The target is proteasome assembly chaperone 3 from Heteroscleromorpha.

Target sequence: MAVSCSAVKSKQGKIEIEGRKLDVVCSLFSDRVFLFISELQKMGTLLDVRQETMPATSAHVFSVSTLLGLDTPEVHVFGRAIAGHLLLPPGHDLTLALGLKKPSPHILPHLLPLLEDYKLWESPSLPTPSADSHMTGNTGL

Starting minibinder sequence: SKEEVKEALRELLRVLEEEGEEKAREFAKEVAKESESTDIAVYMQYFGIAGVDKENEEMIREYLKNN

Backbone model:
């Protein structure tokens, strides 16, 4: 008698930024997104990026922890930028694996649009705010 | 749970020591697909993709020592 496993959606491929070839794997789990971005090096960092929304302000707050590997401010910047751009499903966190030789924030504007092709979930619809909007400045870079 | 992640990582190291890097990578891929724990699955997916070379082995051992 065979045991069925729940499907995990997954997509993998390659992207190129400034002549650098990166492997990308995205897997959607029931309570998180796993995203792997690497230049074929085996040294890297695994991050846990948790999404919290302040109830009164709708501001997004990201908490970044290094689970494995090199812990630098630059990898935390990548974690925040990627989670903020992709708009994770409600109740989902991001587990991000980065294997970049130089995780310079300068590549983020080129990287983020390419990651849209690996988004395996529907973006939530955001209503237009009607009144107090001064809280929109709570984005990290 | 963290204890379950730690036990899965210990088992990965056992496979590495007994059967080598290729078998350890295959073990990680299988656990990532079959585990009911997403905490375990994301660590194993990482090692299934990245492999378990000397540097990753040291990383796992340090994690187990400090956690």
């Amino acid at each position: 008698m065979a045991v069925s496993c729940s499907a995990v959606k997954s997509k993998q491929g390659k992207i190129e930024i400034e002549g650098r070839k990166l492997d990308v794997v995205c897997s959607l789990f029931s309570d998180r997104v796993f995203l792997f971005i690497s230049e074929l090096q085996k040294m890297g960092t695994l991050l846990d990026v948790r999404q919290e929304t302040m109830p009164a302000t709708s501001a997004h707050v990201f908490s970044v922890s290094t689970l494995l590997g090199l812990d630098t401010p630059e990898v935390h910047v990548f974690g925040r930028a990627i989670a903020g751009h992709l708009l994770l499903p409600p109740g989902h966190d991001l587990t991000l694996a980065l294997g970049l030789k130089k995780p310079s924030p300068h590549i983020l504007p080129h990287l983020l649009p390419l990651l849209e092709d690996y988004k395996l979930w529907e973006s939530p619809s955001l209503p237009t705010p009607s009144a107090d909007s001064h809280m929109t400045g709570n984005t990290g870079l | 749970s963290k204890e379950e992640v730690k036990e899965a990582l210990r088992e990965l190291l056992r496979v590495l020591e007994e059967e080598g890097e290729e078998k350890a990578r295959e073990f990680a891929k299988e656990v990532a697909k079959e585990s009911e724990s997403t905490d375990i699955a994301v660590y194993m997916q990482y090692f299934g993709i990245a492999g378990v070379d000397k540097e990753n082995e040291e990383m796992i051992r340090e994690y187990l020592k400090n956690n």

Every structure and binding effect described here comes from computation, not experiment.

## D39→K and I49→F

What happens when the starting binder, our first reference, takes the swaps D39→K and I49→F in helix 3? Predicted binding is about the same, so the reference stays. Lysine gives up the salt bridge to target R32, while phenylalanine covers the same hydrophobic patch as isoleucine, target V25, F34 and F36. The salt bridge may be dispensable, unless the swaps offset each other.

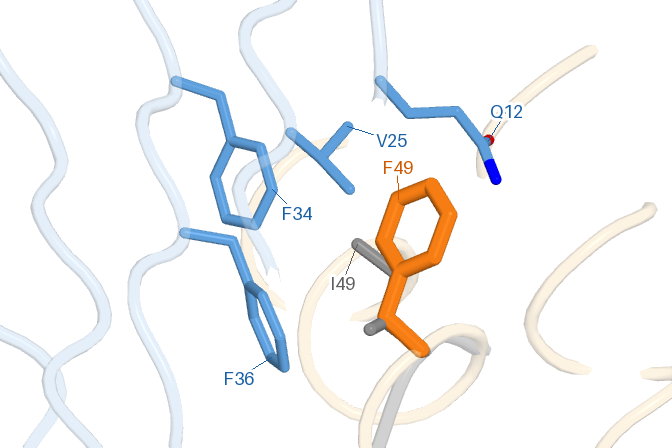
I49→F, with the old side chain gray, the new one orange, and target Q12, V25, F34 and F36 blue. Each close-up shows one of several predicted models, with close polar atoms joined by dashes; only those that persist from model to model count as bonds in the text.

## D39→Q and Y43→L

How does helix 3 respond to D39→Q with Y43→L? This variant comes out behind in the prediction. The salt bridge goes again, and where tyrosine rests against target L46, L67 and L68, leucine only grazes the first and last. Since the previous variant tolerates losing the bridge, thinner packing is the likelier cause.

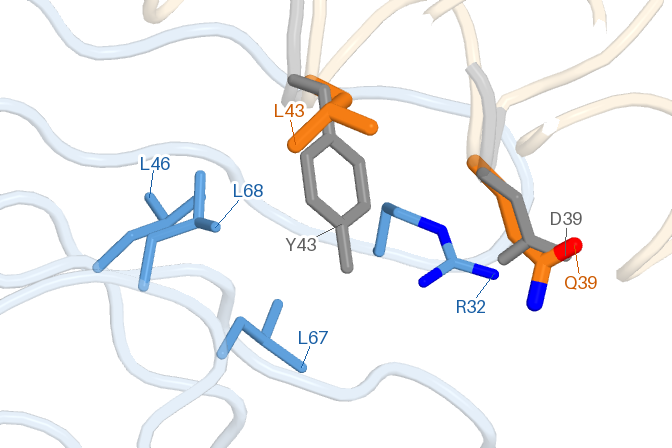
Y43→L and D39→Q beside target R32, L46, L67 and L68.

## Y43→I and N56→W

What if Y43→I is paired with N56→W in helix 4? Predicted binding is far weaker. Tryptophan reaches target M43 and L68, whereas asparagine merely brushes target K42, but isoleucine keeps only L46 of the target's three leucines. A short, branched side chain may be unable to span that patch, though either swap could be responsible.

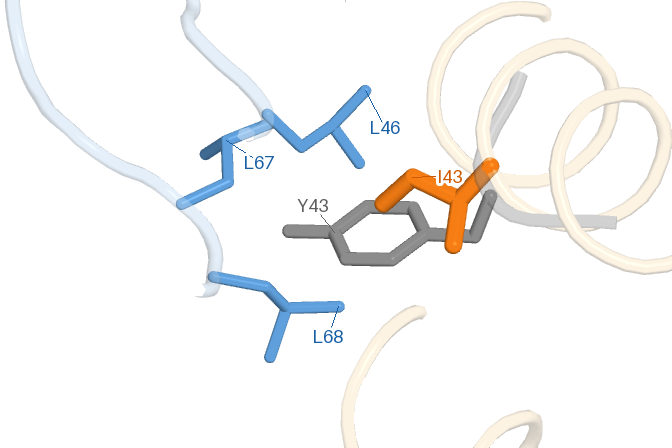
Y43→I with target L46, L67 and L68.

## A50→D and D53→W

How do A50→D in helix 3 and D53→W in the following loop fare? They are predicted to destabilize the complex greatly. Alanine lies lightly against target F36 and K42, and binder D53 leans on that same lysine. Neither replacement holds a lasting contact. A charged group may be costly beside the target's aromatic ring, but its effect is not isolated.

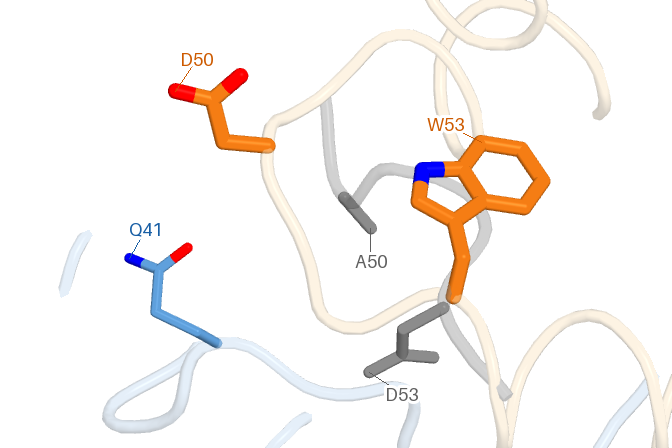
A50→D and D53→W near target Q41, with the old binder laid onto the new pose.

## A50→N and E55→I

What about the uncharged A50→N, together with E55→I in helix 4? By the model, this variant is much less likely to bind. Asparagine just skims target V25, and isoleucine loses glutamate's contact with target M43. Binder V52 picks up that methionine, but binder Y43 leaves target L67 and L68, and binder T38 loses its hydrogen bond to target R32. Such scattered changes suggest that the whole binder shifts.

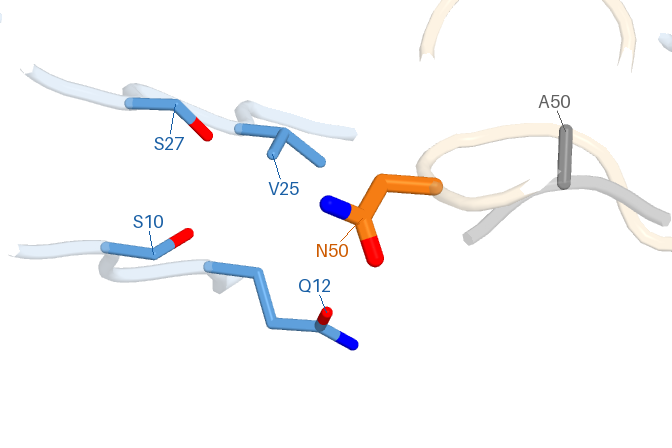
A50→N near target S10, Q12, V25 and S27, with the old binder laid onto the new pose.

## A41→V and Q45→W

What does extra bulk in helix 3, from A41→V and Q45→W, do? It is predicted to diminish binding. Valine still meets target F29. Tryptophan keeps glutamine's hydrogen bond to target S27 and contact with F34, and adds target V8 and F29. However, binder T38 and D39 lose their polar links to target R32, so the bulk may displace the start of the helix.

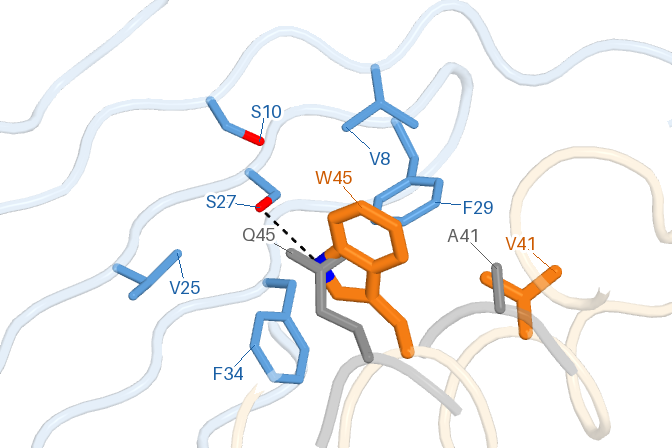
Q45→W and A41→V among target V8, S10, V25, S27, F29 and F34.

## K33→F and E55→R

Where do K33→F in helix 2 and the charge reversal E55→R leave the design? It finishes about level in the prediction, and neither swap is kept. Phenylalanine gains only a glancing contact with target S6. Arginine lies against target M43 as glutamate does, which suggests that the sign of the charge matters little here.

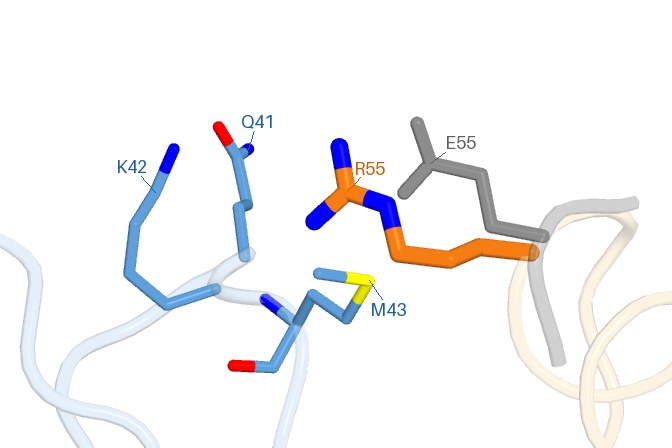
E55→R beside target Q41, K42 and M43.

## D39→W and A41→M

How does the target receive D39→W and A41→M? Predicted binding falls sharply. Tryptophan trades the salt bridge for packing against target R32, D48 and L67, while methionine keeps target F29 and adds C5. These broader contacts do not explain the loss, though a large ring may sit poorly among charged neighbors.

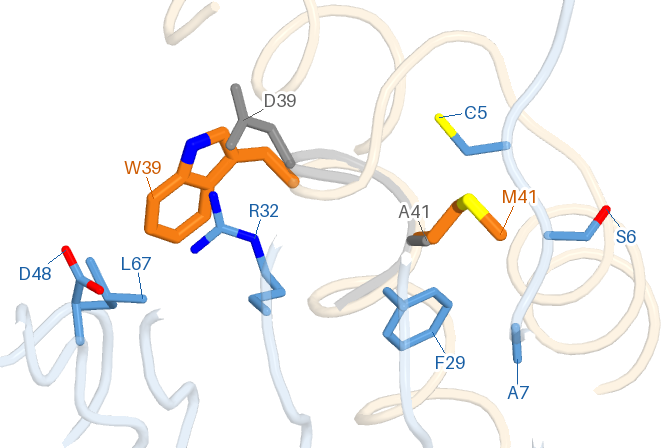
D39→W and A41→M with target C5, S6, A7, F29, R32, D48 and L67.

## R25→Y and A41→G

What follows from R25→Y in helix 2 with A41→G? The variant lands far behind in the prediction. Binder position 25 has no stable target contact before or after, while glycine nearly loses alanine's hold on target F29. Glycine also tends to loosen helices, a plausible cost here, although tyrosine could affect the binder's fold too.

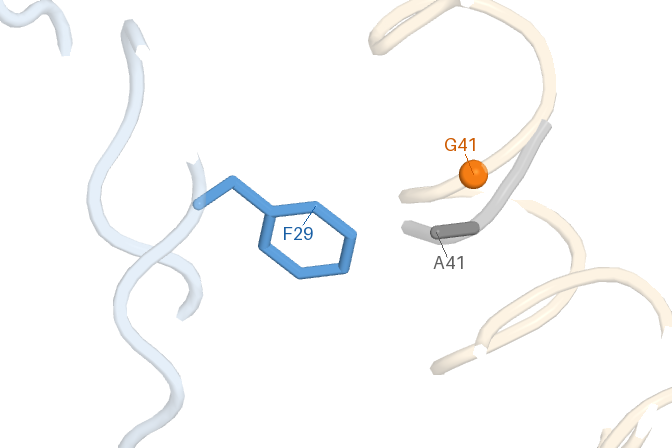
A41→G next to target F29.

## Y43→M and I49→L

Do Y43→M and I49→L move the balance? Predicted binding is essentially unchanged, and the starting design remains the reference. Leucine occupies isoleucine's place on target V25, F34 and F36. Methionine retains only L68 of the target's leucines, so lost contacts alone cannot account for the earlier results at binder position 43.

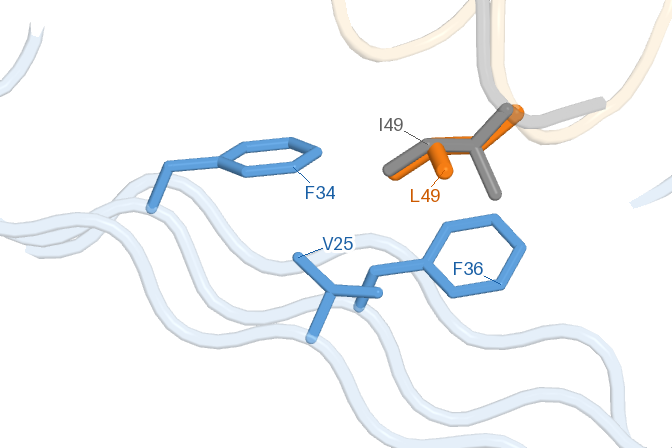
I49→L against target V25, F34 and F36.

## I49→L and N56→R

And if I49→L comes with N56→R instead? The pair is predicted to stabilize the complex, and both swaps enter the new reference. Leucine preserves the hydrophobic contacts. Arginine, longer than asparagine, lies along target K42 and donates hydrogen bonds to the backbone of target Q41 and K42. A backbone hydrogen bond also appears between binder K33 and target S4. Arginine's reach is an appealing explanation, but neither swap is tested alone.

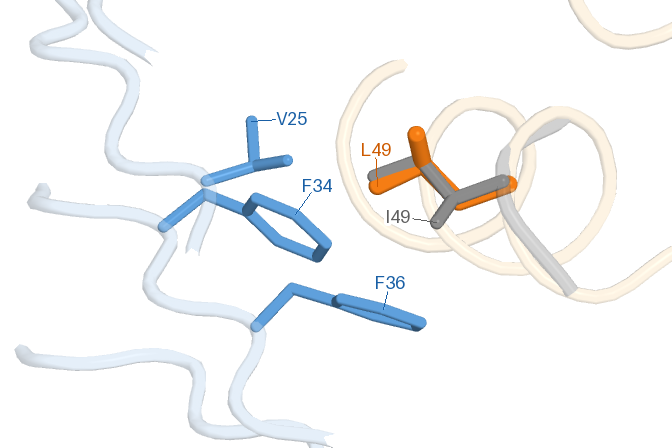
I49→L amid target V25, F34 and F36.

## K33→L and Y43→W

How do K33→L and Y43→W compare with this reference? The prediction is a near tie, so they are left out. Leucine loses the backbone hydrogen bond and only brushes target S4 and S6. Tryptophan spans target L46, L67 and L68 as tyrosine does, suggesting that the patch accepts different aromatic rings.

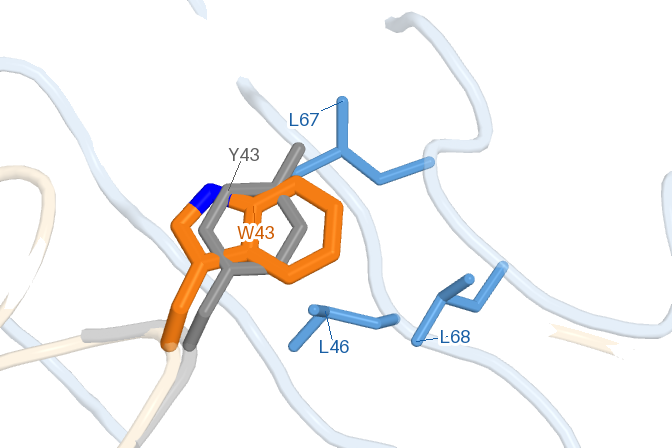
Y43→W with target L46, L67 and L68.

## Y43→I and Q45→N

What comes of shortening two side chains with Y43→I and Q45→N? The model finds the variant far less likely to bind. Isoleucine hardly reaches target L46 and L68, and asparagine keeps target F34 but lacks the hydrogen bond to S27. Binder T38 also loses its hydrogen bonds to target D31 and R32. A second large drop with Y43→I casts suspicion on that swap.

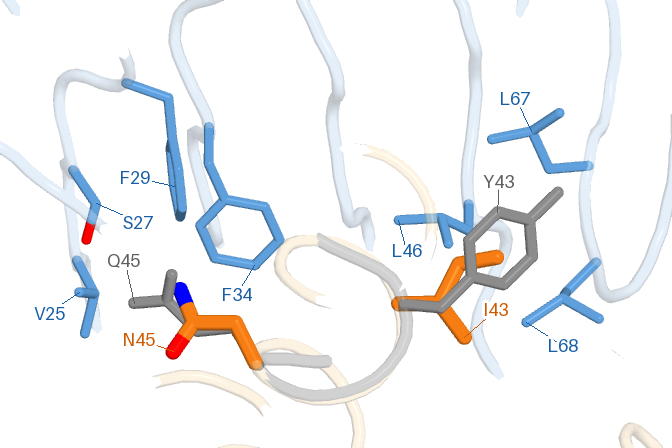
Q45→N and Y43→I with target V25, S27, F29, F34, L46, L67 and L68.

## Y43→F and Q45→K

Suppose the same positions take Y43→F and Q45→K: what then? Predicted binding is stronger, and this variant becomes the reference. Phenylalanine covers all three target leucines, so tyrosine's hydroxyl seems unnecessary on this oily surface. Lysine stays against target F34 without glutamine's hydrogen bond to target S27. Neither adds a contact, leaving the gain unexplained.

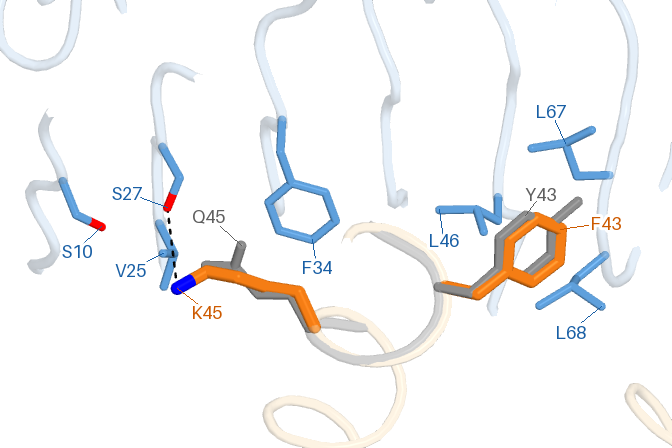
Q45→K and Y43→F with target S10, V25, S27, F34, L46, L67 and L68.

## S35→Y and E55→M

What is the effect of the loop swap S35→Y alongside E55→M? They are predicted to diminish binding greatly. In the reference, serine shares a backbone hydrogen bond with target C5, and glutamate grazes target K42 and M43. The variant cannot be placed reliably on the target, so its contacts and the cause of the drop are uncertain.

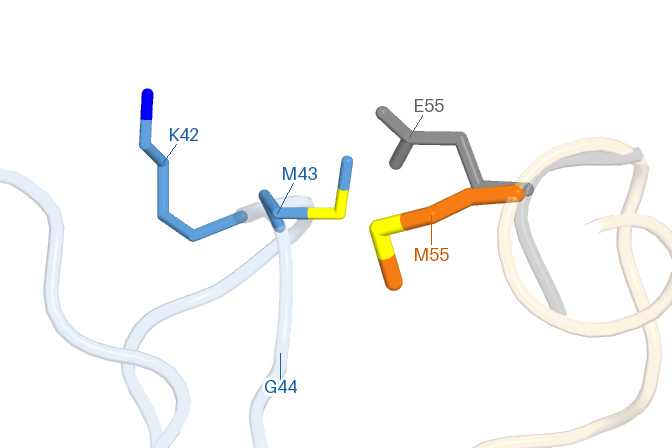
E55→M near target K42, M43 and G44, with the variant laid onto the earlier design's pose.

## Y46→A and A50→S

How do Y46→A and A50→S in helix 3 turn out? They are predicted to boost binding, and both are kept. Alanine retains target F34 and gains M43, giving up tyrosine's contacts with target F36, L46, L68 and A97. Where binder A50 only skims target F36, serine nestles against target F36, K42 and M43, with backbone-mediated hydrogen bonds to the latter two. Binder F47 and R56 also engage target M43. Removing the ring may let this target loop settle closer, though the swaps cannot be credited separately.

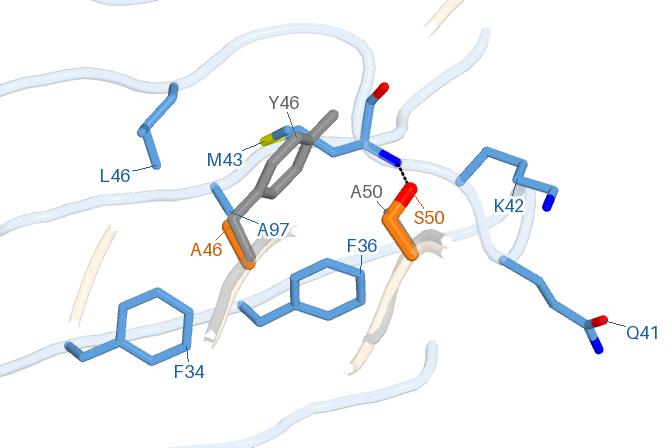
Y46→A and A50→S among target F34, F36, Q41, K42, M43, L46 and A97.

## What the predictions favor

The best design carries Y43→F, Q45→K, Y46→A, I49→L, A50→S and N56→R. Its predicted binding is far stronger than the starting binder's, and its interface is modelled with confidence.

Final sequence: SKEEVKEALRELLRVLEEEGEEKAREFAKEVAKESESTDIAVFMKAFGLSGVDKEREEMIREYLKNN

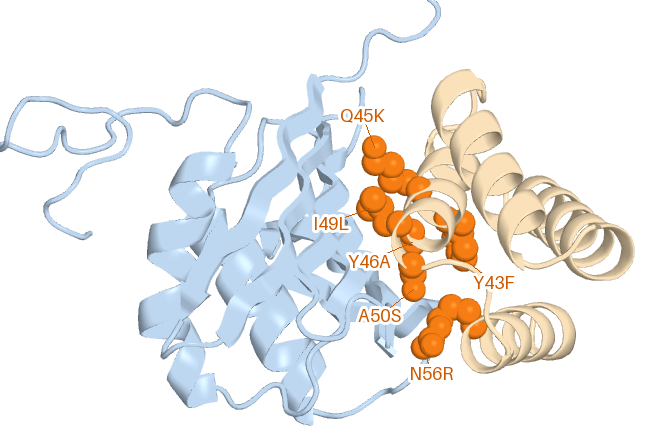
The final complex, with the target pale blue, the binder pale orange, and side chains that differ from the start as orange spheres.

The predictions favor a binder whose helix 3 lays hydrophobic groups across the target's strands. An aromatic ring at binder position 43 suits target L46, L67 and L68, and leucine at 49 suits target V25, F34 and F36. Binder A41, V42 and K45 together cover target F29 and F34, while binder T38 and D39 supply polar links around target D31 and R32.

Near the target's K42 and M43, the favored combination is a small residue at binder position 46, a small polar one at 50, and a long hydrogen-bond donor at 56 that reaches the target's backbone.

Because the swaps come in pairs, the warnings are tentative. The predictions disfavor binders with isoleucine or leucine at 43, aspartate or asparagine at 50, tryptophan at 39 or 45, and glycine or larger side chains in place of A41. Close fit appears to matter more to this target than added bulk.